# Mutating an antibody Fv against a Vibrio TUDOR domain protein

The target is the hypervirulence associated protein TUDOR domain-containing protein from Vibrio: MKTKRKAEDFKVDQKVSWTSQARGAVTKKSGKVVAIKPVGITSSAYAKANFPNHAKMFDGHLDSRKVTLLVEVPNGNAKPKLYLPYPSTLKDED

The starting Fv, with its heavy chain (HC) and light chain (LC) each numbered sequentially, is: VH: EVQLVQSGAEVKKPGSSVKVSCKASGGTFRFSRFSWVRQAPGQGLEWMGGILTVTDTINYAQKFQGRVTITADESTSTAYMELSSLRSEDTAVYYCAREDLGLFGFDIWGQGTLVTVSS VL: NFMLTQPHSVSESPGKTVTISCTRSSGDTENFLVYWYQQRPGSAPTTVIYRNKNRPSGVPDRFSGSIDSSSNSASLTISGLKTEDEADYYCQSFDFDVGVWVFGGGTKLTVL

This is the structural model for those sequences.
């Protein structure tokens, strides 16, 4: 049985994908790890400081005690999107 | 190891501008924040501003807004700080410092650049 | 916008323990990260503590940091004080609301 990956097992610039489900639709998202957030700060504050020009696809207030992955997904000509996928849901991409 | 090497000391007249360079070697430039910190003689450290190179996100301390311009050139691994409309109170040592997105603080400091503003 | 307040100076004898305080004037208890720098005369600062209590490689374990978010305070503690510890010490924190770094005023440590 494989050990679940933690956020610390990823690298910045690593390409990843996952699937999500909302309103009965399943979508595949592909993106790039742009940060590995340390403990001691919420994802909202971290993203505001480091990624002010990204669309934040999360609220993130209660995660100050967790190491968290920030994954950037392109959005055409609009602001790139920033997601916090669970590390265990991620697949590596080329 | 990672090093930051700054341009040499400068003597400037009031009303002029200065541009200090900070060349990074031995580490990643893309996912770093490069900050500029100054220290007037006998005084404490004062953060001026910084640039996060992966997003080109620039933040300035309010005190320097409008007078300071911070840039980075990834192709040469060099960050720059330009301070305009110089006054005698801008006489200080200007440091560049690096941090990564892991919030390790300013883990690498340049050697400092003395800028003297005198008439 | 907050300020960081440090004592202007502290002194203590070799072999003893000194604590340098750092108090934030305001801020969010969930987002309080403190960094400590040592600066000797004529030299650039060097990091001795990052993110409240972590030591960079090469920093002796007699340097320790602590934080009390409910009182907006942090401390640098140096045990087994040595004469080479005589330096200026600065605390620093990030203001996540406006995206800027803030330094404390600095503390001169004298080892008597």
């Amino acid at each position: 049985m494989k050990t679940k990956r933690k956020a610390e097992d990823f690298k910045v610039d690593q390409k990843v994908s996952w699937t999500s489900q909302a309103r009965g639709a399943v979508t595949k998202k592909s993106g790039k790890v742009v940060a590995i957030k340390p403990v001691g700060i919420t994802s909202s504050a971290y993203a505001k400081a480091n990624f002010p020009n990204h669309a934040k696809m999360f609220d993130g207030h209660l995660d100050s005690r967790k190491v968290t992955l920030l994954v950037e997904v392109p959005n055409g000509n609009a602001k790139p999107k920033l997601y916090l996928p669970y590390p265990s849901t991620l697949k590596d991409e080329d | 190891e990672v090093q930051l090497v700054q341009s040499g000391a400068e003597v400037k007249k009031p009303g002029s501008s200065v541009k200090v360079s900070c060349k990074a070697s031995g580490g990643t430039f893309r996912f770093s924040r490069f900050s500029w910190v100054r220290q007037a003689p006998g005084q404490g450290l004062e953060w001026m501003g910084g640039i996060l190179t992966v997003t080109d996100t620039i933040n300035y301390a309010q005190k320097f807004q409008g007078r300071v311009t911070i840039t980075a050139d990834e192709s040469t691994s060099t960050a720059y700080m330009e301070l305009s409309s110089l006054r005698s109170e801008d006489t200080a040592v200007y440091y560049c410092a690096r941090e990564d997105l892991g919030l390790f603080g300013f883990d690498i400091w340049g050697q400092g650049t003395l800028v003297t503003v005198s008439s | 916008n907050f300020m960081l307040t440090q004592p202007h100076s502290v002194s203590e004898s070799p072999g003893k323990t000194v604590t340098i305080s750092c108090t934030r004037s305001s801020g969010d208890t969930e987002n309080f990260l403190v960094y400590w720098y040592q600066q000797r005369p004529g030299s650039a600062p060097t990091t001795v503590i990052y993110r409240n209590k972590n030591r960079p490689s090469g920093v002796p374990d007699r340097f320790s940091g602590s934080i009390d978010s409910s009182s907006n305070s942090a401390s640098l503690t140096i045990s087994g004080l040595k004469t080479e510890d005589e330096a200026d010490y600065y605390c620093q924190s990030f203001d996540f609301d406006v995206g800027v770094w803030v330094f404390g005023g600095g503390t001169k440590l004298t080892v008597l």

All structures and binding outcomes here are computed, not measured.

1. Here LC L33Q is examined. Predicted binding is greatly diminished relative to the parent, the best design so far, which stays as it is. In CDR-L1, LC L33 rests against target G40 and I41, whereas the mutant cannot be placed reliably on the target. A polar amide is probably a poor substitute for leucine on this nonpolar patch.

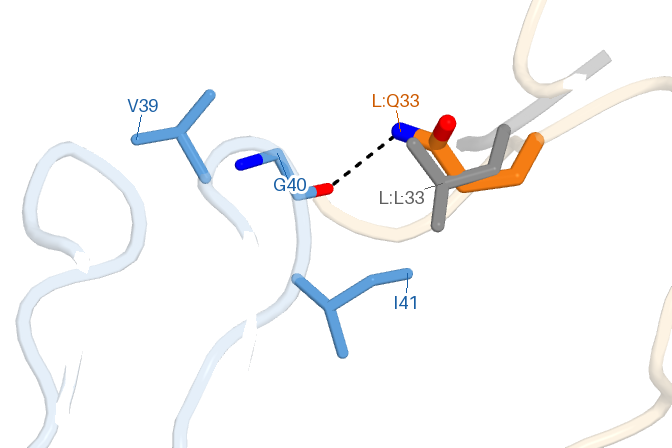
LC L33Q beside target V39, G40 and I41, with the old side chain gray, the new one orange and target residues blue. Here and below, any dashes link polar atoms that lie close in one sampled model; only those that persist from model to model count as bonds in the text.

2. Compared with the parent, HC T28L is predicted to bind about equally well. Neither threonine nor leucine at this CDR-H1 position keeps a steady contact with the target, so the added hydrophobic surface apparently has nothing to cover. The parent stays.

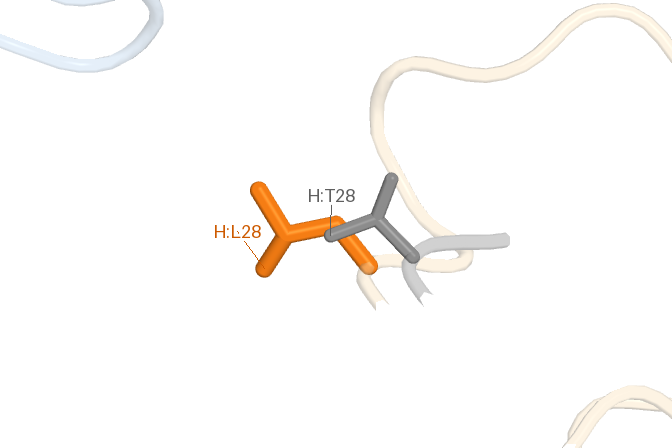
HC T28L, with no target residue near enough to draw.

3. Here is the call for LC D97I: predicted binding is flat. The CDR-L3 aspartate only grazes target K48, and isoleucine does the same. The negative charge seems to contribute little in this parent, and the mutation is not kept.

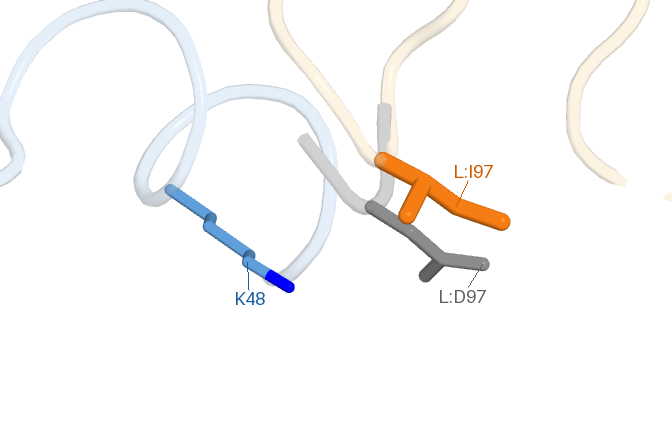
LC D97I beside target K48.

4. As a result of LC F32W/D97E, predicted affinity decreases sharply. In the parent, LC F32 brushes target G40 and LC D97 brushes target K48; the mutant has no dependable binding mode. Both side chains grow, which might disturb their loops, but these light contacts do not explain the loss or show which mutation causes it. Both are dropped.

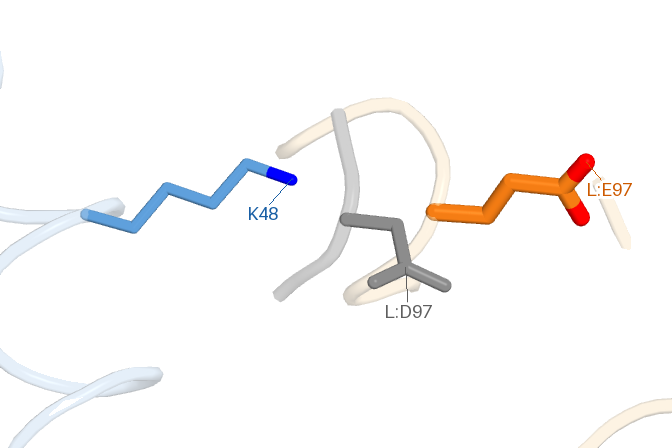
LC D97E near target K48, with the mutant laid onto the parent's pose.

5. HC R33Q is annotated as strongly affinity-reducing in the prediction. From CDR-H1, the arginine hydrogen-bonds to target N50, and with glutamine the position of the Fv becomes uncertain. Glutamine can also donate hydrogen bonds, but it is shorter and uncharged and may not reach this partner. Arginine stays.

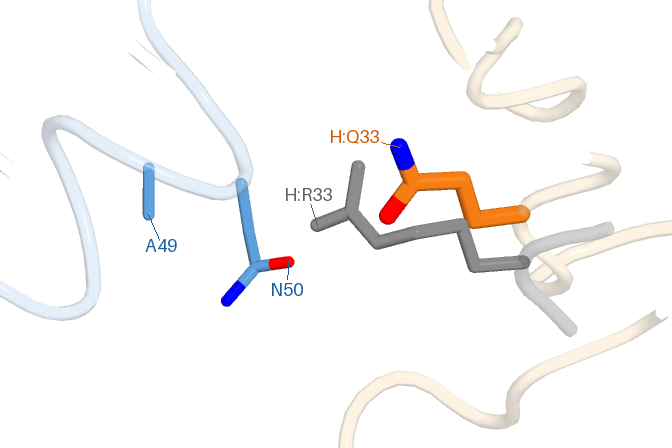
HC R33Q beside target A49 and N50.

6. Here HC T55E is examined. Modelled binding is greatly diminished. The CDR-H2 threonine lies against target F51, and the mutant yields no trustworthy complex. A longer, charged side chain probably fits badly by this aromatic ring, where it would have to shed water without compensation. The parent is kept.

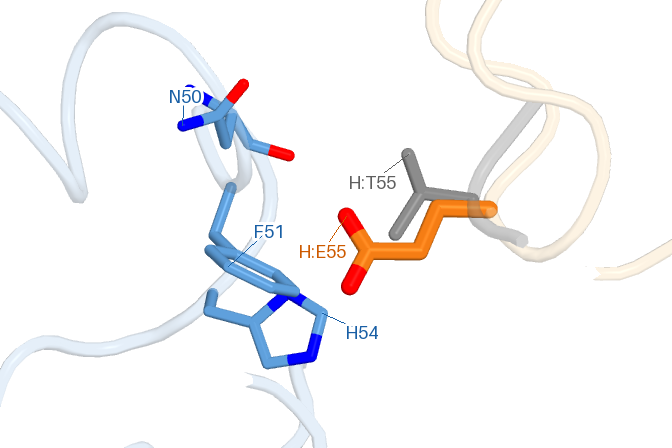
HC T55E near target N50, F51 and H54, with the mutant laid onto the parent's pose.

7. Against the parent, LC N31D is predicted to bind far worse. The CDR-L1 asparagine hydrogen-bonds to both the backbone and the side chain of target T42. Aspartate has nearly the same shape, but adds a charge and loses the amide's ability to donate a hydrogen bond. That may be why the mutant finds no reliable placement, and it is dropped.

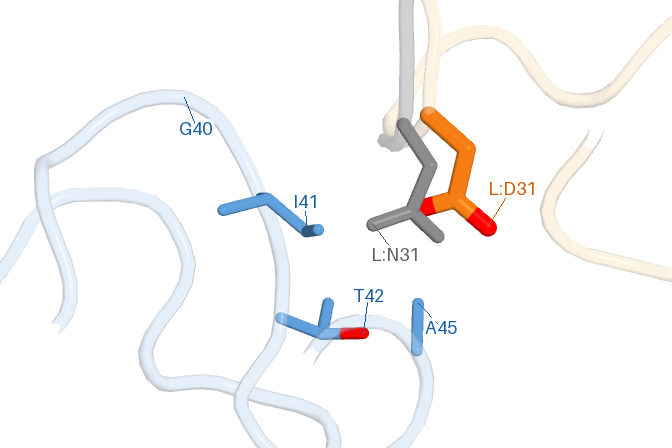
LC N31D near target G40, I41, T42 and A45, with the mutant laid onto the parent's pose.

8. Here is the call for HC R30W/R33P: predicted binding is far down. HC R30 sits near the like charge of target K32, so replacing it might relieve repulsion, but proline removes the side chain with which HC R33 bonds to target N50 and may distort CDR-H1. No convincing complex emerges. The loss agrees with mutant 5, although the two mutations cannot be separated here. Neither is kept.

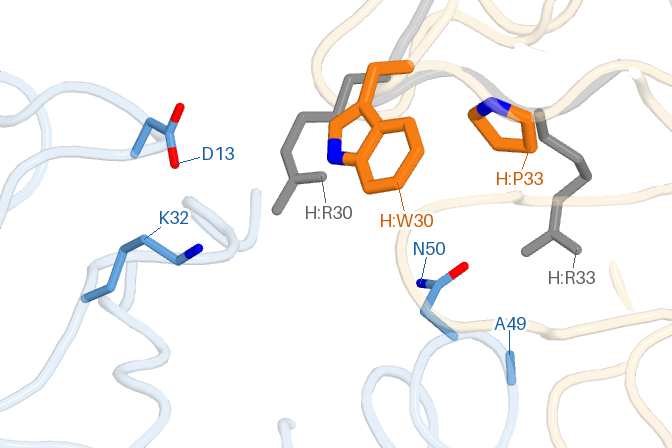
HC R30W/R33P near target D13, K32, A49 and N50, with the mutant laid onto the parent's pose.

9. As a result of HC F31Y/G102Q, predicted affinity increases. Tyrosine in CDR-H1 preserves the ring's packing against target V12 and D13 and adds a hydrogen bond to D13. In CDR-H3, glycine skims target P38 and Y46, and glutamine skims these and I36. Elsewhere, LC N31 gains packing with target I41, and HC R30 is no longer close to target K32. The tyrosine hydroxyl is a plausible explanation, but neither mutation is tested alone. This mutant becomes the parent.

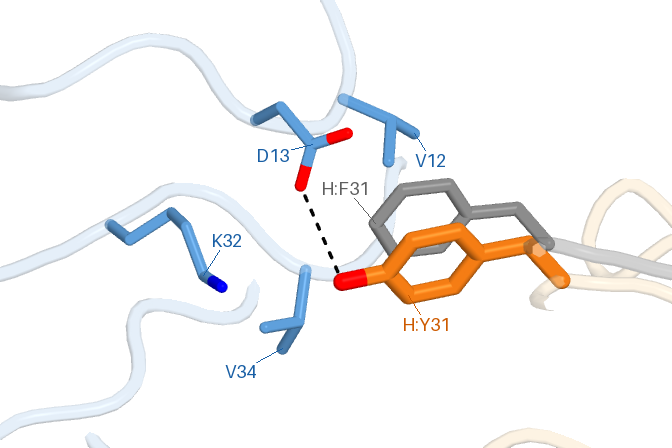
HC F31Y beside target V12, D13, K32 and V34.

10. LC N31D, now in the new parent, is annotated as strongly reducing predicted affinity. The asparagine here lies against target I41 as well as bonding to target T42, and with aspartate the complex is again unresolved. The same loss in two backgrounds suggests that this site needs the neutral amide, which is retained.

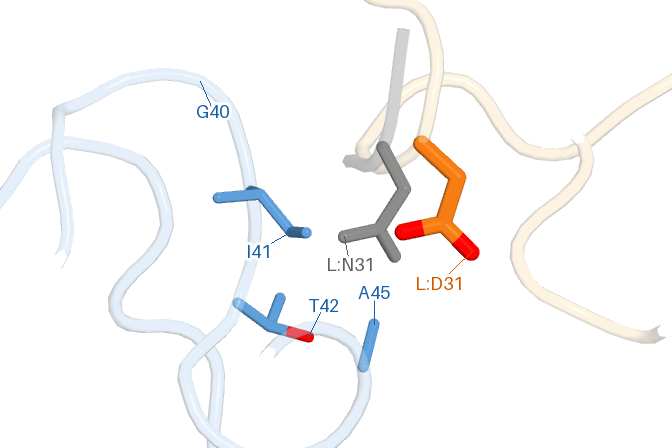
LC N31D near target G40, I41, T42 and A45, with the mutant laid onto the parent's pose.

11. Here LC F32L is examined. Predicted binding is diminished. Both side chains only brush target G40, but in the mutant LC N31 loses its packing with target I41, and HC R30 is back near target K32. The phenylalanine may act indirectly by shaping CDR-L1. The parent stays.

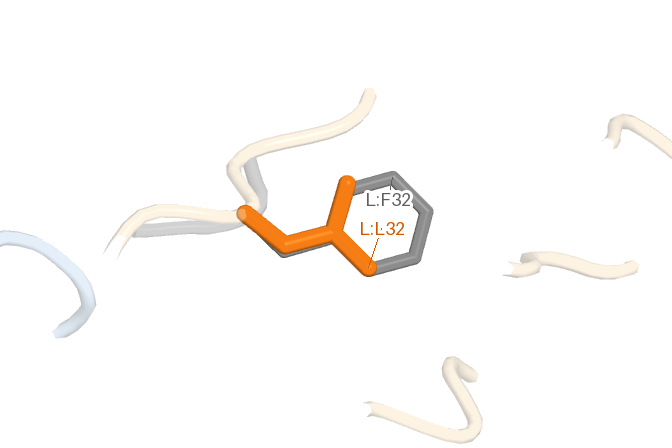
LC F32L, with no target residue near enough to draw.

12. Compared with the parent, HC T55S is predicted to bind better. In this parent the threonine makes only glancing contact with target N50, F51, P52 and N53. Serine hydrogen-bonds to the backbone of target N50 and settles against F51. HC Y31 and HC V54 now both pack against target V34, and HC V54 also meets target F51. In exchange, HC L101 loses its packing with target N50, and LC D97 loses a backbone hydrogen bond to target K48. Removing a methyl group while keeping the hydroxyl probably lets CDR-H2 sit closer. This mutant becomes the parent.

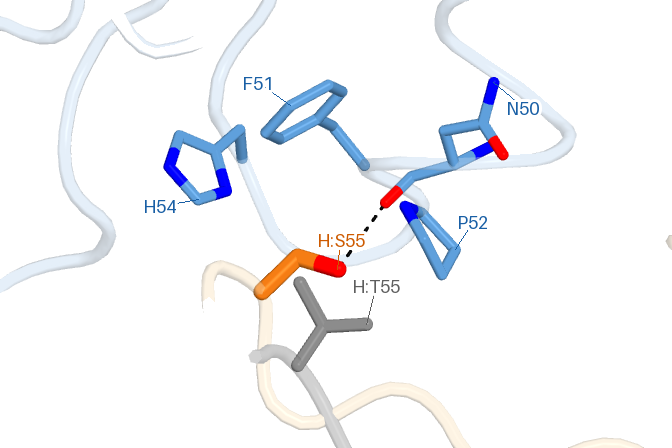
HC T55S beside target N50, F51, P52 and H54.

13. Here is the call for HC Q102R: predicted binding is up. Glutamine and arginine both just graze target I36 and P38, and the arginine forms no salt bridge or hydrogen bond with the target. Its contacts do not explain the gain. The mutation is carried into the parent.

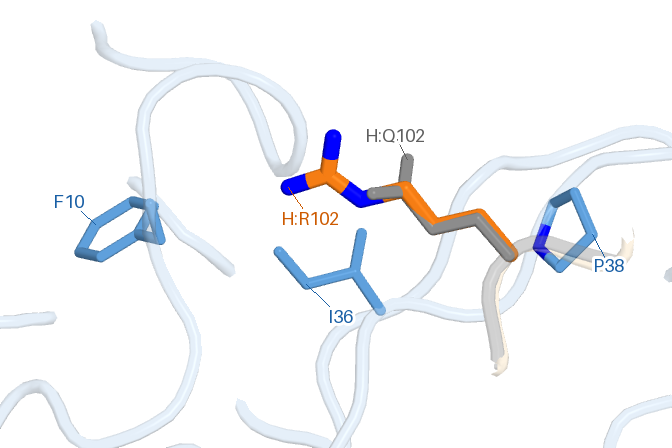
HC Q102R beside target F10, I36 and P38.

14. As a result of LC G99L, predicted affinity decreases. The CDR-L3 glycine hardly reaches target A49, whereas leucine presses against K48 and A49, and the Fv shifts. HC R33 gains a hydrogen bond to the backbone of target A49, while HC L52 and HC L101 gain packing with target P52 and N50, respectively. However, HC Y31 loses its packing with target V12 and D13 and its hydrogen bond to D13. The added bulk seems to tilt the Fv away from a patch worth more than the new contacts. Glycine stays.

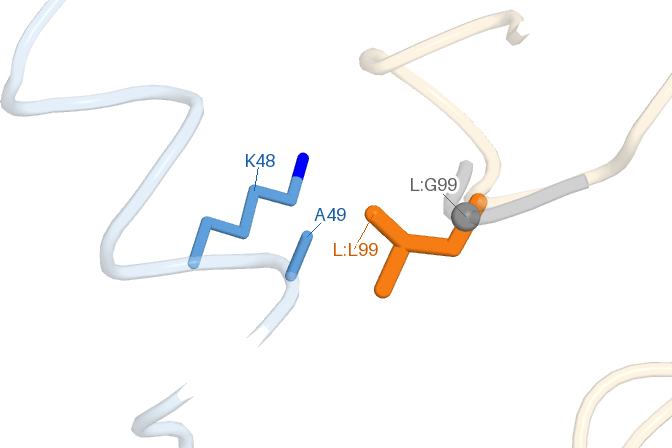
LC G99L beside target K48 and A49, with the parent laid onto the mutant's pose.

15. LC F32Y/G99L is annotated as affinity-reducing in the prediction. LC F32 has no steady target contact in this parent, and tyrosine merely brushes target G40. Leucine again lies against target K48 and A49. HC R33 bonds to the backbone of target A49, and HC L101 and HC L103 gain packing with target N50 and I41, respectively, but HC Y31 again lets go of target V12 and D13. The resemblance to mutant 14 points to the leucine, with no rescue by tyrosine. Neither is kept.

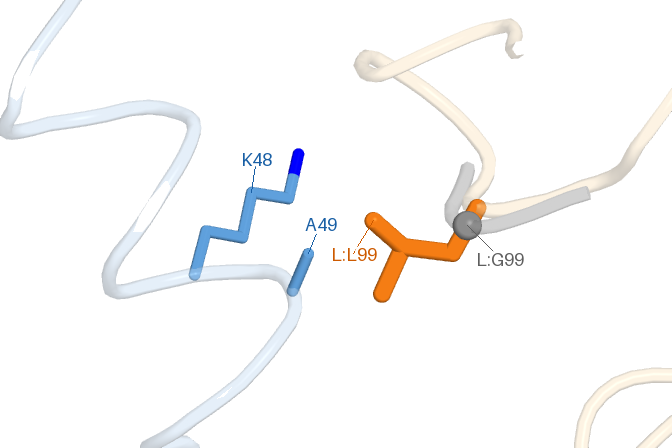
LC G99L beside target K48 and A49, with the parent laid onto the mutant's pose.

16. Here LC D97S is examined. Predicted binding is greatly diminished. In the current parent, the aspartate forms a salt bridge with target K48, which neutral serine only grazes. Packing is also lost between LC E30 and target T42, and between LC F96 and target A49. Removing the charge makes little difference in mutant 3, whose parent lacks the salt bridge, so the value of this aspartate probably depends on how the rest of the Fv positions it. The parent stays.

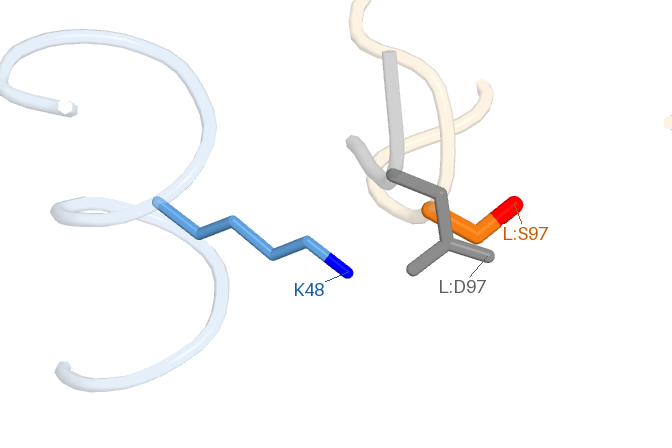
LC D97S beside target K48.

17. Against the parent, HC R102E/LC L33Q is predicted to bind far worse. Glutamate reverses the charge at HC 102 while keeping the faint contact with target I36 and P38. Glutamine at LC 33 retains leucine's packing against target G40 and even adds a hydrogen bond to its backbone, so the contacts do not account for the loss. Mutant 1 makes LC L33Q a suspect, though the charge reversal may contribute. Both are dropped.

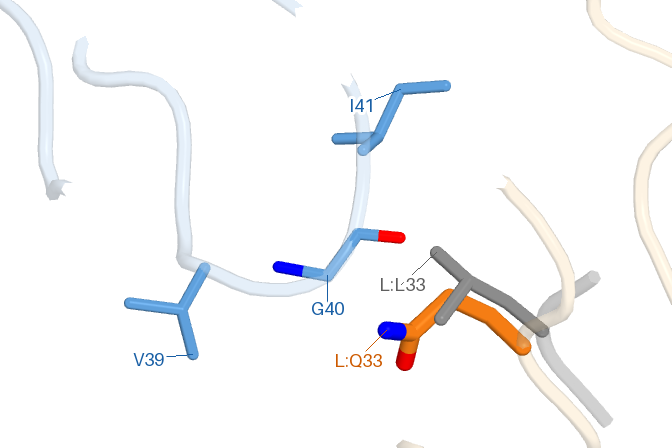
LC L33Q beside target V39, G40 and I41.

18. Here is the call for HC S55W: predicted binding is far down. Tryptophan lies against target F51 and H54 but gives up serine's hydrogen bond to the backbone of target N50. HC Y31 and HC V54 lose their packing with target V34, and HC V54 also leaves target F51. Together with mutants 6 and 12, this suggests that larger side chains here prop CDR-H2 away from the target. Serine stays.

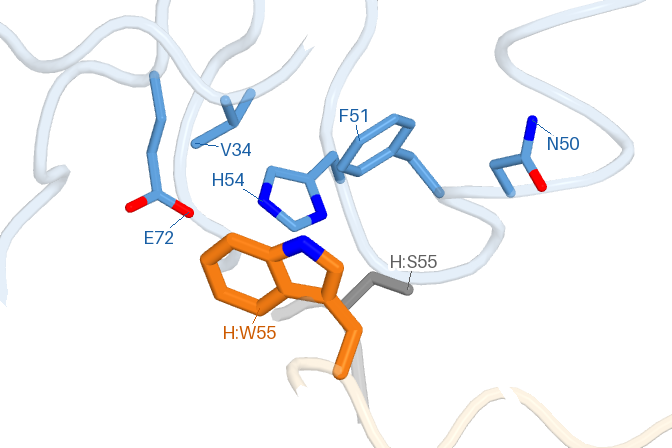
HC S55W beside target V34, N50, F51, H54 and E72.

The best design is mutant 13, which carries HC F31Y/T55S/G102R and an unchanged LC. Its interface is modelled with confidence, and it is predicted to bind far better than the starting Fv.

Its sequence is: VH: EVQLVQSGAEVKKPGSSVKVSCKASGGTFRYSRFSWVRQAPGQGLEWMGGILTVSDTINYAQKFQGRVTITADESTSTAYMELSSLRSEDTAVYYCAREDLRLFGFDIWGQGTLVTVSS VL: NFMLTQPHSVSESPGKTVTISCTRSSGDTENFLVYWYQQRPGSAPTTVIYRNKNRPSGVPDRFSGSIDSSSNSASLTISGLKTEDEADYYCQSFDFDVGVWVFGGGTKLTVL

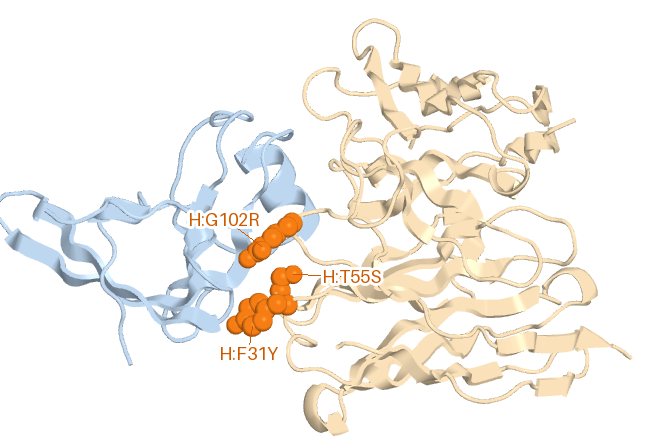
The whole final complex, with the target pale blue, the binder pale orange and the side chains that differ from the start as orange spheres.

On the HC side, the predictions favor an aromatic ring with a hydroxyl at HC 31, covering target V12, D13 and V34 and bonding to D13. They favor arginine at HC 33 to reach target N50, and a small hydroxyl side chain at HC 55 to bond to the N50 backbone while HC V54 packs against target V34 and F51. Arginine is preferred at HC 102, for reasons the contacts leave open. HC L52 and HC T57 rest on target N50 and P52, while HC L101 and HC L103 engage the region around target P38 and Y46, though none of these four is tested by mutation.

On the LC side, the predictions favor a neutral amide at LC 31 for target T42, phenylalanine at LC 32, nonpolar leucine at LC 33 over target G40, and aspartate at LC 97 once it can pair with target K48. The untested rings of LC F94 and LC F96 cover the target helix around A45, Y46 and A49. The predictions argue against bulk or negative charge at HC 55, an acid at LC 31, glutamine at LC 33 or HC 33, and a large side chain at LC 99, where added contacts appear to cost HC Y31 its hold on the target.